Shaping a minibinder against NifW 2

The target is the nitrogenase-stabilizing/protective protein NifW 2 from Cyanobacteriota: MTWDIEQFNKLVSAEEYFEFFQLPYDPRVVQVSRLHILKQFSQSIQEIDANNSQASQAEKLDLYCTALKQAYEVFLSSTPLEQKLFKVFKQKPKNIVMLTEIATS

The starting design is a helical minibinder of 72 residues: SLRARLDALMERYRRSVEEEGVDEEDVRYPLEVFERIEEQKDFSEEELEDLIEVVSELYREFLEFVKFLRNQ

Computed backbone of the complex, before any changes:
């Protein structure tokens, strides 16, 4: 794994992080849960940096990669927010709004 | 009214996106949710309460996203 920290620090969109680490992901899951995934990832980065201040850049990037994978895996199931949207609208997905519809298809 | 409160929250969100200079692609899903809410005018009070909770949560998540961008 030959990831460059300077390139990592330039990334902005959630998809860019998955592509940078070459992690497989469902684009629909990321689109629906983008802000949740980035929130979880940001919290993990802060913890990693606080607990591993002596780690090399390569070691930190390995930890970031694991953290992003774990953040994504948390949101593979439907969220309470998505359950409320489904309850209110009770209709076929528009642009794949519901993770439950992604999971069952 | 509950509808007015819901509409005000969605407007507050949109203003914050502009003020923070956030790329609309990063908030496309919340904005699509708002469009769906705006297309329909006959929500029950229970539905309006649920939608207010949804929009409030989306706004809280937006604030965390802005914090993430500023901490890179």
């Amino acid at each position: 794994m030959t990831w460059d920290i300077e390139q990592f620090n330039k990334l902005v969109s959630a998809e860019e992080y998955f592509e940078f680490f070459q992690l497989p992901y469902d684009p629909r899951v990321v689109q629906v849960s983008r802000l949740h995934i980035l929130k979880q990832f940001s919290q993990s980065i802060q913890e990693i940096d606080a607990n591993n201040s002596q780690a090399s850049q390569a070691e930190k990037l390995d930890l970031y990669c694991t953290a992003l994978k774990q953040a994504y895996e948390v949101f593979l199931s439907s969220t309470p927010l998505e359950q409320k949207l489904f309850k209110v609208f009770k209709q076929k997905p528009k642009n794949i709004v519901m993770l439950t519809e992604i999971a069952t298809s | 009214s509950l509808r007015a409160r819901l509409d005000a929250l969605m407007e507050r969100y949109r203003r914050s996106v502009e003020e923070e200079g956030v790329d609309e692609e990063d908030v496309r899903y919340p904005l699509e949710v708002f469009e769906r809410i705006e297309e329909q005018k006959d929500f029950s009070e229970e539905e309006l309460e649920d939608l207010i909770e949804v929009v409030s949560e989306l706004y809280r998540e937006f604030l965390e996203f802005v914090k993430f961008l500023r901490n890179q």

The site is mostly helical. One stretch of the target runs from Q31 to Q46 and mixes polar side chains with the hydrophobic V32 and L35. Another, from F75 to K92, sets L81, L85, V88 and F89 among lysines. All structures and outcomes here come from computer predictions evaluated at the interface, and none is measured. The starting design, which is the first running best, has no reliable predicted position on the target.

Trial 1 makes E61Q in the binder's third helix, where the glutamate has no contacts that can be trusted. Checked in silico, it looks like a wash. Removing this charge leaves the binder's placement uncertain, and the mutation is not kept.

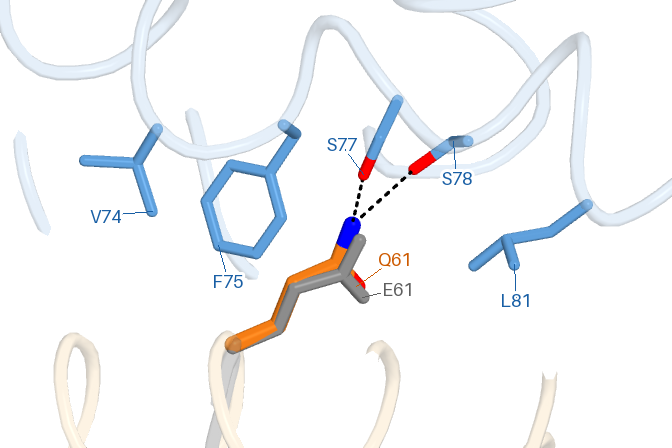
E61Q with the old binder laid onto the new pose, showing the old side chain in gray, the new one in orange and target residues including F75, S78 and L81 in blue. The close-ups each come from a single predicted structure, whose polar contacts are dashed; a bond that most other predictions lack is treated as absent in the text.

Trial 2 tries V54L on the same helix, again with no known partner for the old residue. The predicted outcome for engagement of the target is a loss. Neither version docks convincingly, so contacts cannot explain it, and valine stays.

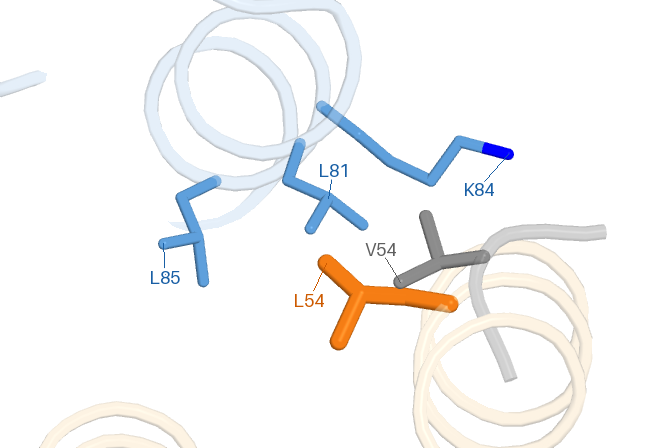
V54L near target residues L81, K84 and L85.

Trial 3 combines D26L/E57W/F62L/E64D, all at positions without established contacts. Computed against the running best, the outcome is positive for binding, and all four carry forward. The binder now has a defined pose: L26 rests against target R34 and L35, W57 against target L81 and D64 against target K39, while L62 grazes target L35. Trading acids for hydrophobic side chains plausibly suits those target leucines, though no single mutation can take the credit.

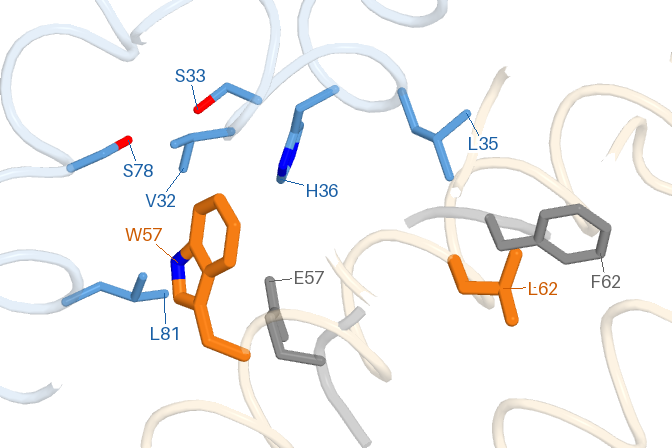
E57W and F62L with target residues including L35, H36 and L81.

Trial 4 makes R36N/D50M/E61L/F65L. Binder R36 leans on target F89, D50 forms salt bridges with target K84 and K87, E61 hydrogen-bonds to the target backbone at L35 and H36, and F65 covers target L35. Swap these in and the binder is predicted to end up much weaker. Its defined pose disappears, perhaps because several anchors change together, and the set is dropped.

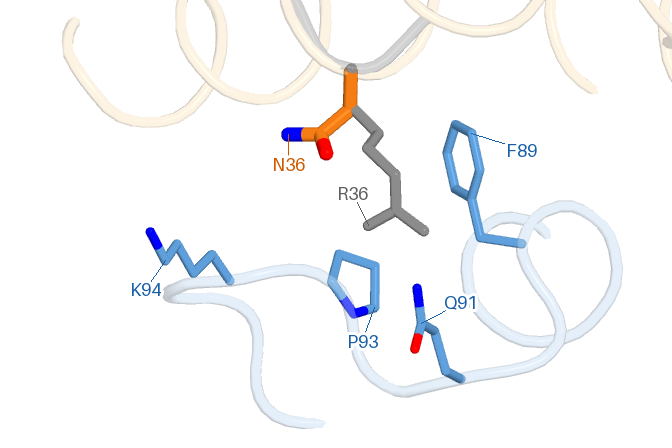
R36N near target F89, Q91, P93 and K94, with the variant laid onto the earlier design's pose.

Trial 5 makes D50T/L51K/F65Y/Q72M. Binder D50 pairs with target K84 and K87, L51 touches target V88, F65 meets target L35, and Q72 hydrogen-bonds to target Q46. With these changes, the modelled affinity falls sharply, and the binder again cannot be placed reliably. Removing an acid and adding a lysine near the target's lysines may be to blame, but the effects cannot be separated. The trial 3 design stands.

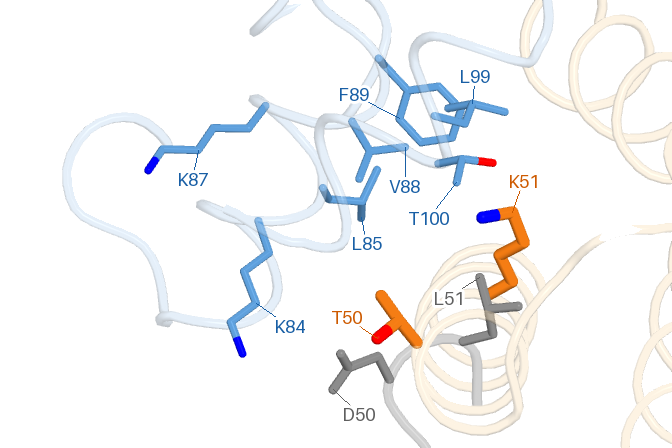
D50T and L51K with target residues including K84, K87 and V88.

Trial 6 applies E61Q to that design, in which the glutamate lies against target L35 and H36 and bonds to their backbone. Carrying E61Q, the binder is expected to attach far more firmly, and it becomes the running best. Q61 hydrogen-bonds to the target backbone at V32, R34, L35 and H36. Binder W57 also gains contact with target V32 and S33, although D64 leaves target K39.

The likely reason is that an amide both donates and accepts hydrogen bonds, so it can satisfy backbone carbonyls that a charged glutamate cannot. The same mutation makes no real difference in trial 1, which suggests that it pays off only once the binder is seated.

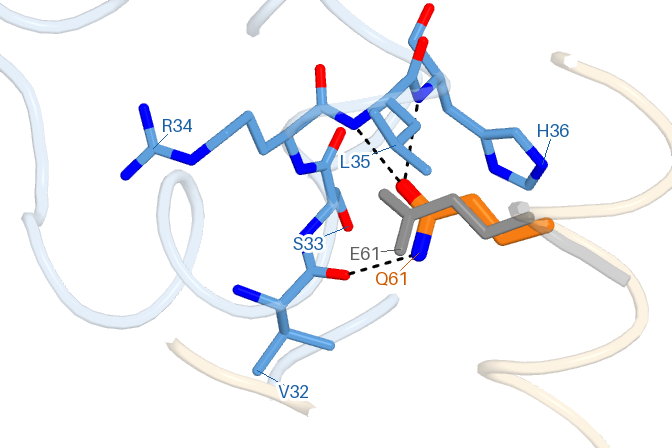
E61Q beside target residues V32 through H36.

Trial 7 makes W57E, reverting a tryptophan that touches target V32, S33, H36 and L81. In silico, this looks like a major downgrade, so W57 stays. Glutamate keeps only the L81 contact. Binder Q61 also loses its bonds to target R34 and L35, and D50 its salt bridge to target K84. The broad ring seems to span both stretches of the site and steady the neighboring interactions.

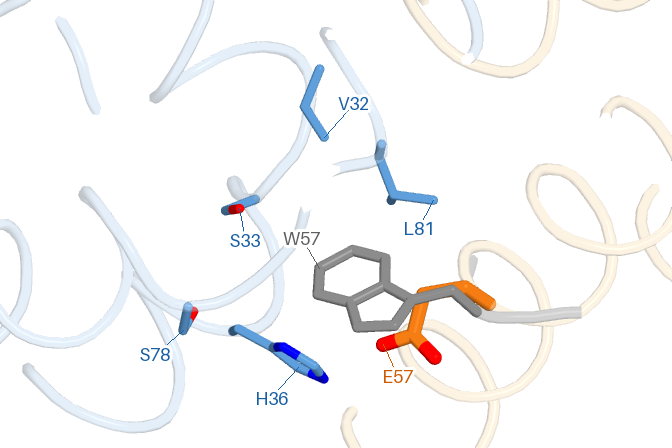
W57E among target residues V32, S33, H36, S78 and L81.

Trial 8 tries F68V, where the binder's ring lies across target K39, S42 and Q43. The computed outcome for engagement is a large loss, and F68 is retained. Valine reaches only K39, probably being too short to cover this stretch of helix.

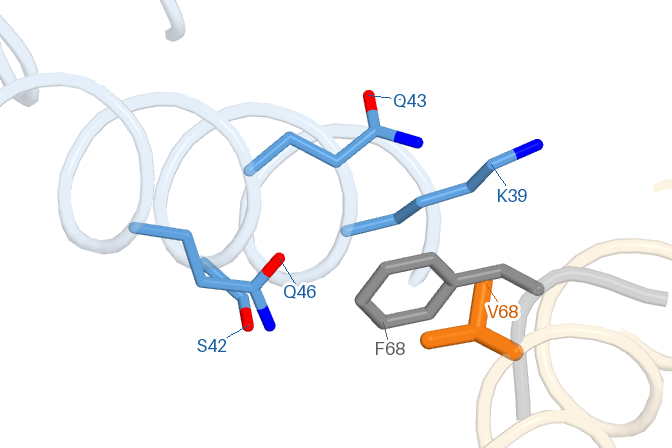
F68V facing target residues K39, S42, Q43 and Q46.

Trial 9 combines Y29V/D42Q/F43G/Q61Y. On the binder's second helix, Y29 touches target Q31, V32 and L85. In the following loop, D42 has no steady partner and F43 sits against target V88 and F89, while on the third helix Q61 holds the target backbone. Computed against the running best, the result is strongly negative for binding, and the set is discarded. No dependable pose remains, plausibly because two aromatic contacts and the amide go at once.

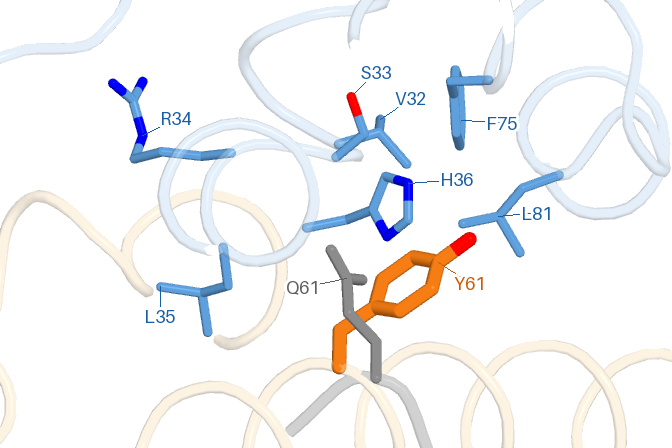
Q61Y with target residues V32 through H36, F75 and L81.

Trial 10 makes L51V, shortening a third-helix side chain that touches target V88. Swap it in and the binder is predicted to bind much like the running best. Valine still reaches V88, which may be why it is tolerated. Binder R36 gains contact with target P93 and E47 a salt bridge to target K90, without a net benefit, so L51 stays.

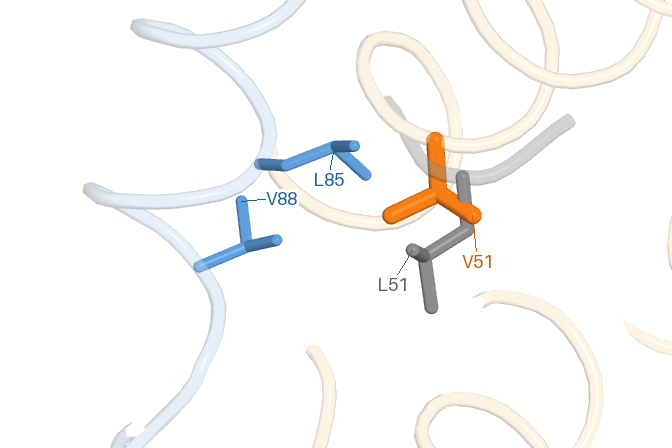
L51V beside target residues L85 and V88.

Trial 11 makes L58F at a third-helix leucine that only brushes target V32. Through this mutation the predicted affinity rises, giving a new running best. Phenylalanine sits properly against V32, while binder Y29 and W57 give up that residue and W57 also leaves target S33. The larger ring probably fills space that leucine leaves open.

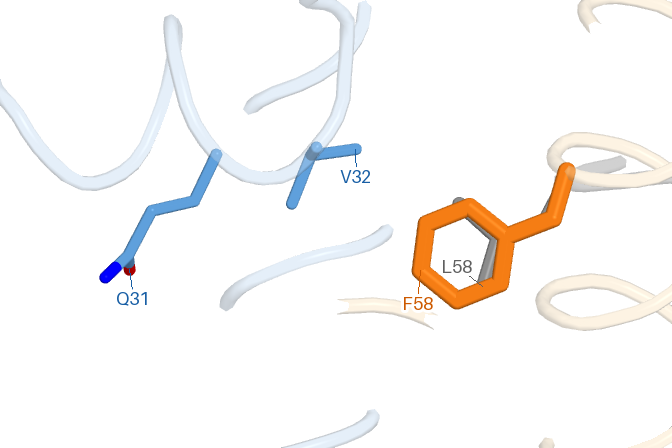
L58F next to target residues Q31 and V32.

Trial 12 makes Y29F/W57E/D64E/F65Y. Binder Y29 touches target Q31 and L85, D64 target H36, and F65 target L35. W57 now hydrogen-bonds to the backbone of target V32 and lies against H36, S78 and L81. Carrying this set, the binder is expected to attach less firmly, so it is not adopted. F29 and Y65 keep their partners and E64 gains a salt bridge to target K39, but E57 holds only L81. Binder Q61 and D50 lose the same bonds as in trial 7, making W57E the likely cause.

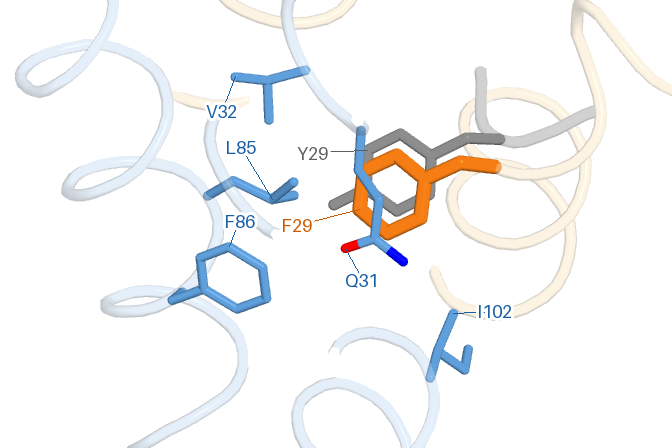
Y29F with target residues including Q31, V32 and L85.

Trial 13 tries Q40R at a binder loop residue that rests against target K92. The predicted outcome for engagement is a loss, and Q40 remains. Arginine finds a hydrogen bond to the backbone of target V88, but binder E47 loses its salt bridge to K92, and D64 its contact with target H36. A positive charge so near that lysine may push it away.

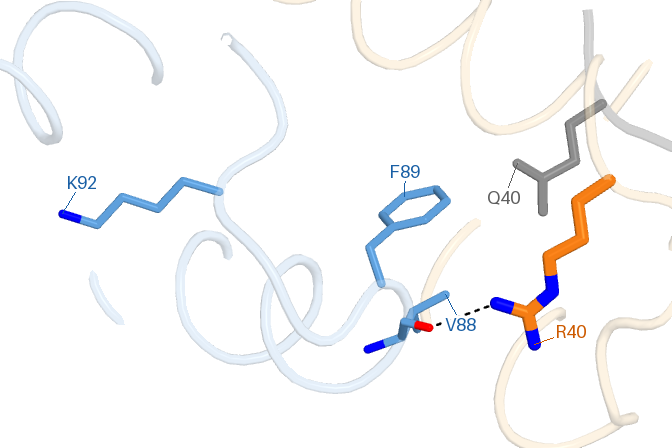
Q40R near target residues V88, F89 and K92.

Trial 14 combines Y29F/W57E/Q61G/F65Y, changing the backbone-bonding glutamine along with the binder rings that touch target L85, L81 and L35. Computed against the running best, the outcome is strongly negative for binding, and none is kept. F29 adds target V32 and L99, E57 hydrogen-bonds to target H36, and Y65 stays on L35, but G61 hardly reaches the target. The added contacts apparently cannot replace the tryptophan and glutamine.

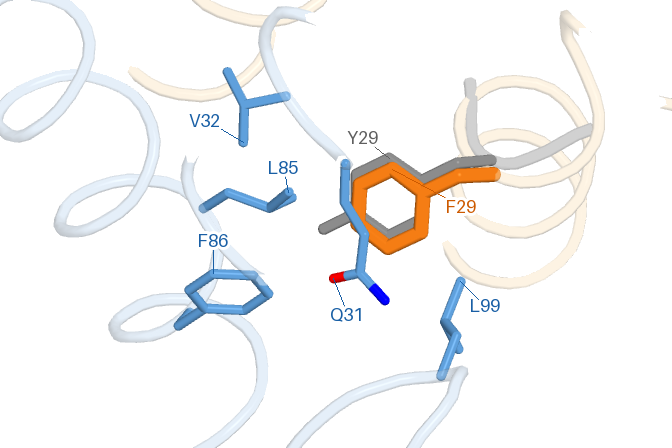
Y29F with target residues including Q31, V32, L85 and L99.

Trial 15 makes Q61T alone, at the residue bonded to the backbone of target V32, R34, L35 and H36. Swap in threonine and the modelled binder ends up far weaker, so Q61 stays. T61 touches target L35 and H36 and hydrogen-bonds to H36, but the backbone network is gone. Polarity alone seems insufficient without glutamine's reach and amide.

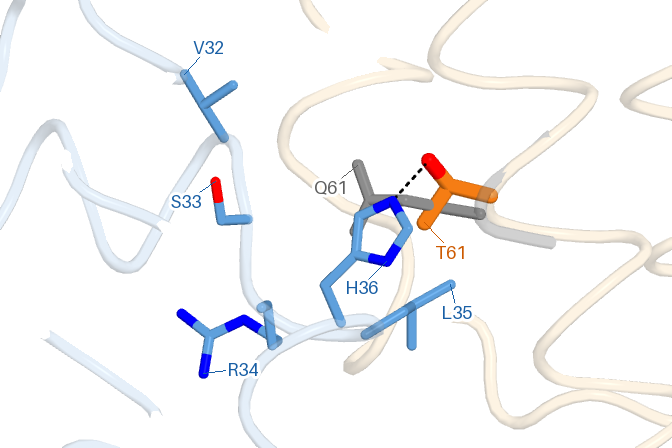
Q61T beside target residues V32 through H36.

Trial 16 tries F65M, replacing the third-helix ring that covers target L35. With this change the predicted affinity falls steeply, and F65 is retained. The binder no longer has a trustworthy pose, so the reason is uncertain, but flexible methionine may be a poor substitute for a flat, rigid surface.

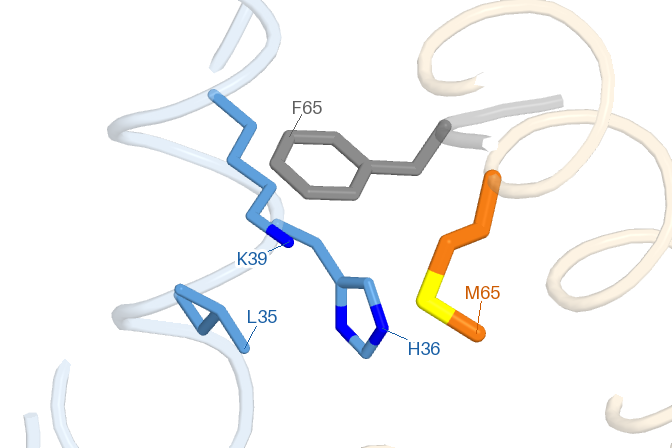
F65M near target residues L35, H36 and K39.

Trial 17 makes I37M on the binder's second helix, where isoleucine just skims target F89. Checked in silico, it looks like a wash, and I37 stays. Methionine makes fuller contact with F89, but binder Y29 leaves target L85 and D64 leaves target H36, so the gain and losses may cancel.

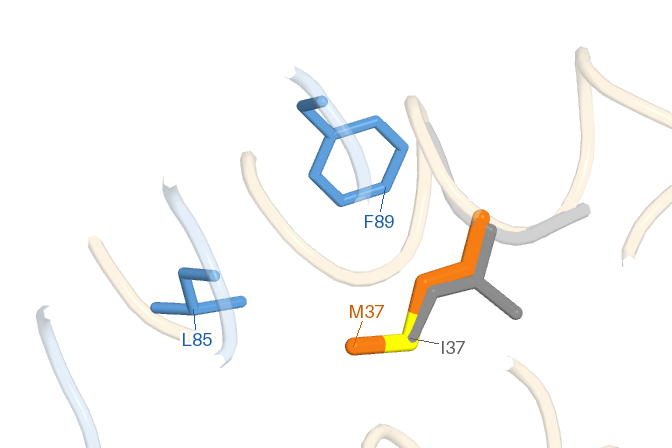
I37M beside target residues L85 and F89.

Trial 18 makes F68I at the ring spanning target K39, S42 and Q43. Carrying it, the binder is expected to attach far less firmly, and it is dropped. Isoleucine keeps only K39, while the contacts of binder W57 and D64 rearrange. As with valine, a branched aliphatic side chain appears to lack the reach of the ring.

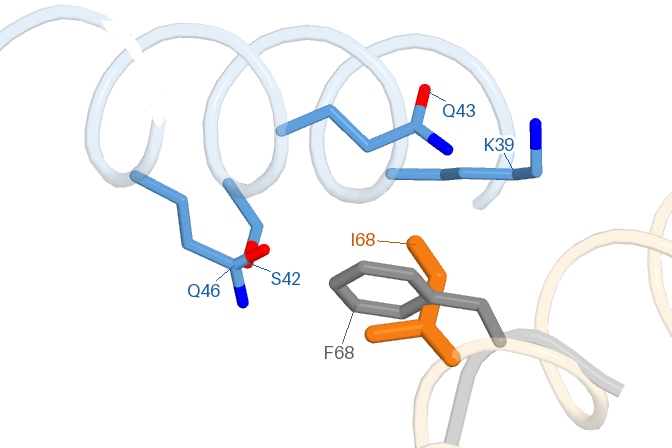
F68I facing target residues K39, S42, Q43 and Q46.

The best design overall comes from trial 11, carries D26L/E57W/L58F/E61Q/F62L/E64D, and has a confidently modelled interface with far better predicted binding than the start: SLRARLDALMERYRRSVEEEGVDEELVRYPLEVFERIEEQKDFSEEELEDLIEVVSWFYRQLLDFVKFLRNQ

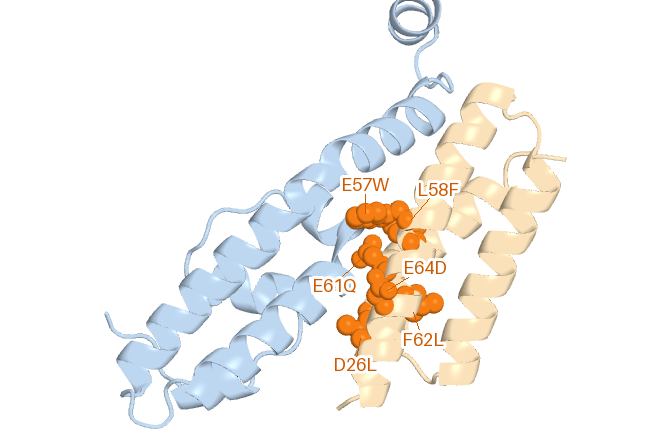
The whole final complex, with the target in pale blue, the binder in pale orange and the side chains that differ from the start as orange spheres.

Against this target, the predictions favor a binder whose third helix presents a glutamine surrounded by aromatic rings. Binder Q61 bonds to the target backbone between V32 and H36. Around it, the binder does best with tryptophan at 57 to span target H36 and L81, and with phenylalanines at 58 for target V32, at 65 for target L35 and at 68 for target K39, S42 and Q43. Single mutations support each of these choices.

The rest of the interface is less directly tested. Hydrophobic binder residues V33, F43, L51 and V54 cover the target patch of L81, L85, V88 and F89, while the binder acids E46, E47, D50 and E53 pair with target K84, K87 and K92. Valine at binder position 51 and methionine at 37 are tolerated without gain. The predictions argue against glutamate at 57, glutamate or threonine at 61, aliphatic replacements for the rings at 65 and 68, and arginine at 40 beside target K92. They favor a new contact most when it leaves the glutamine's bonds and the supporting rings in place.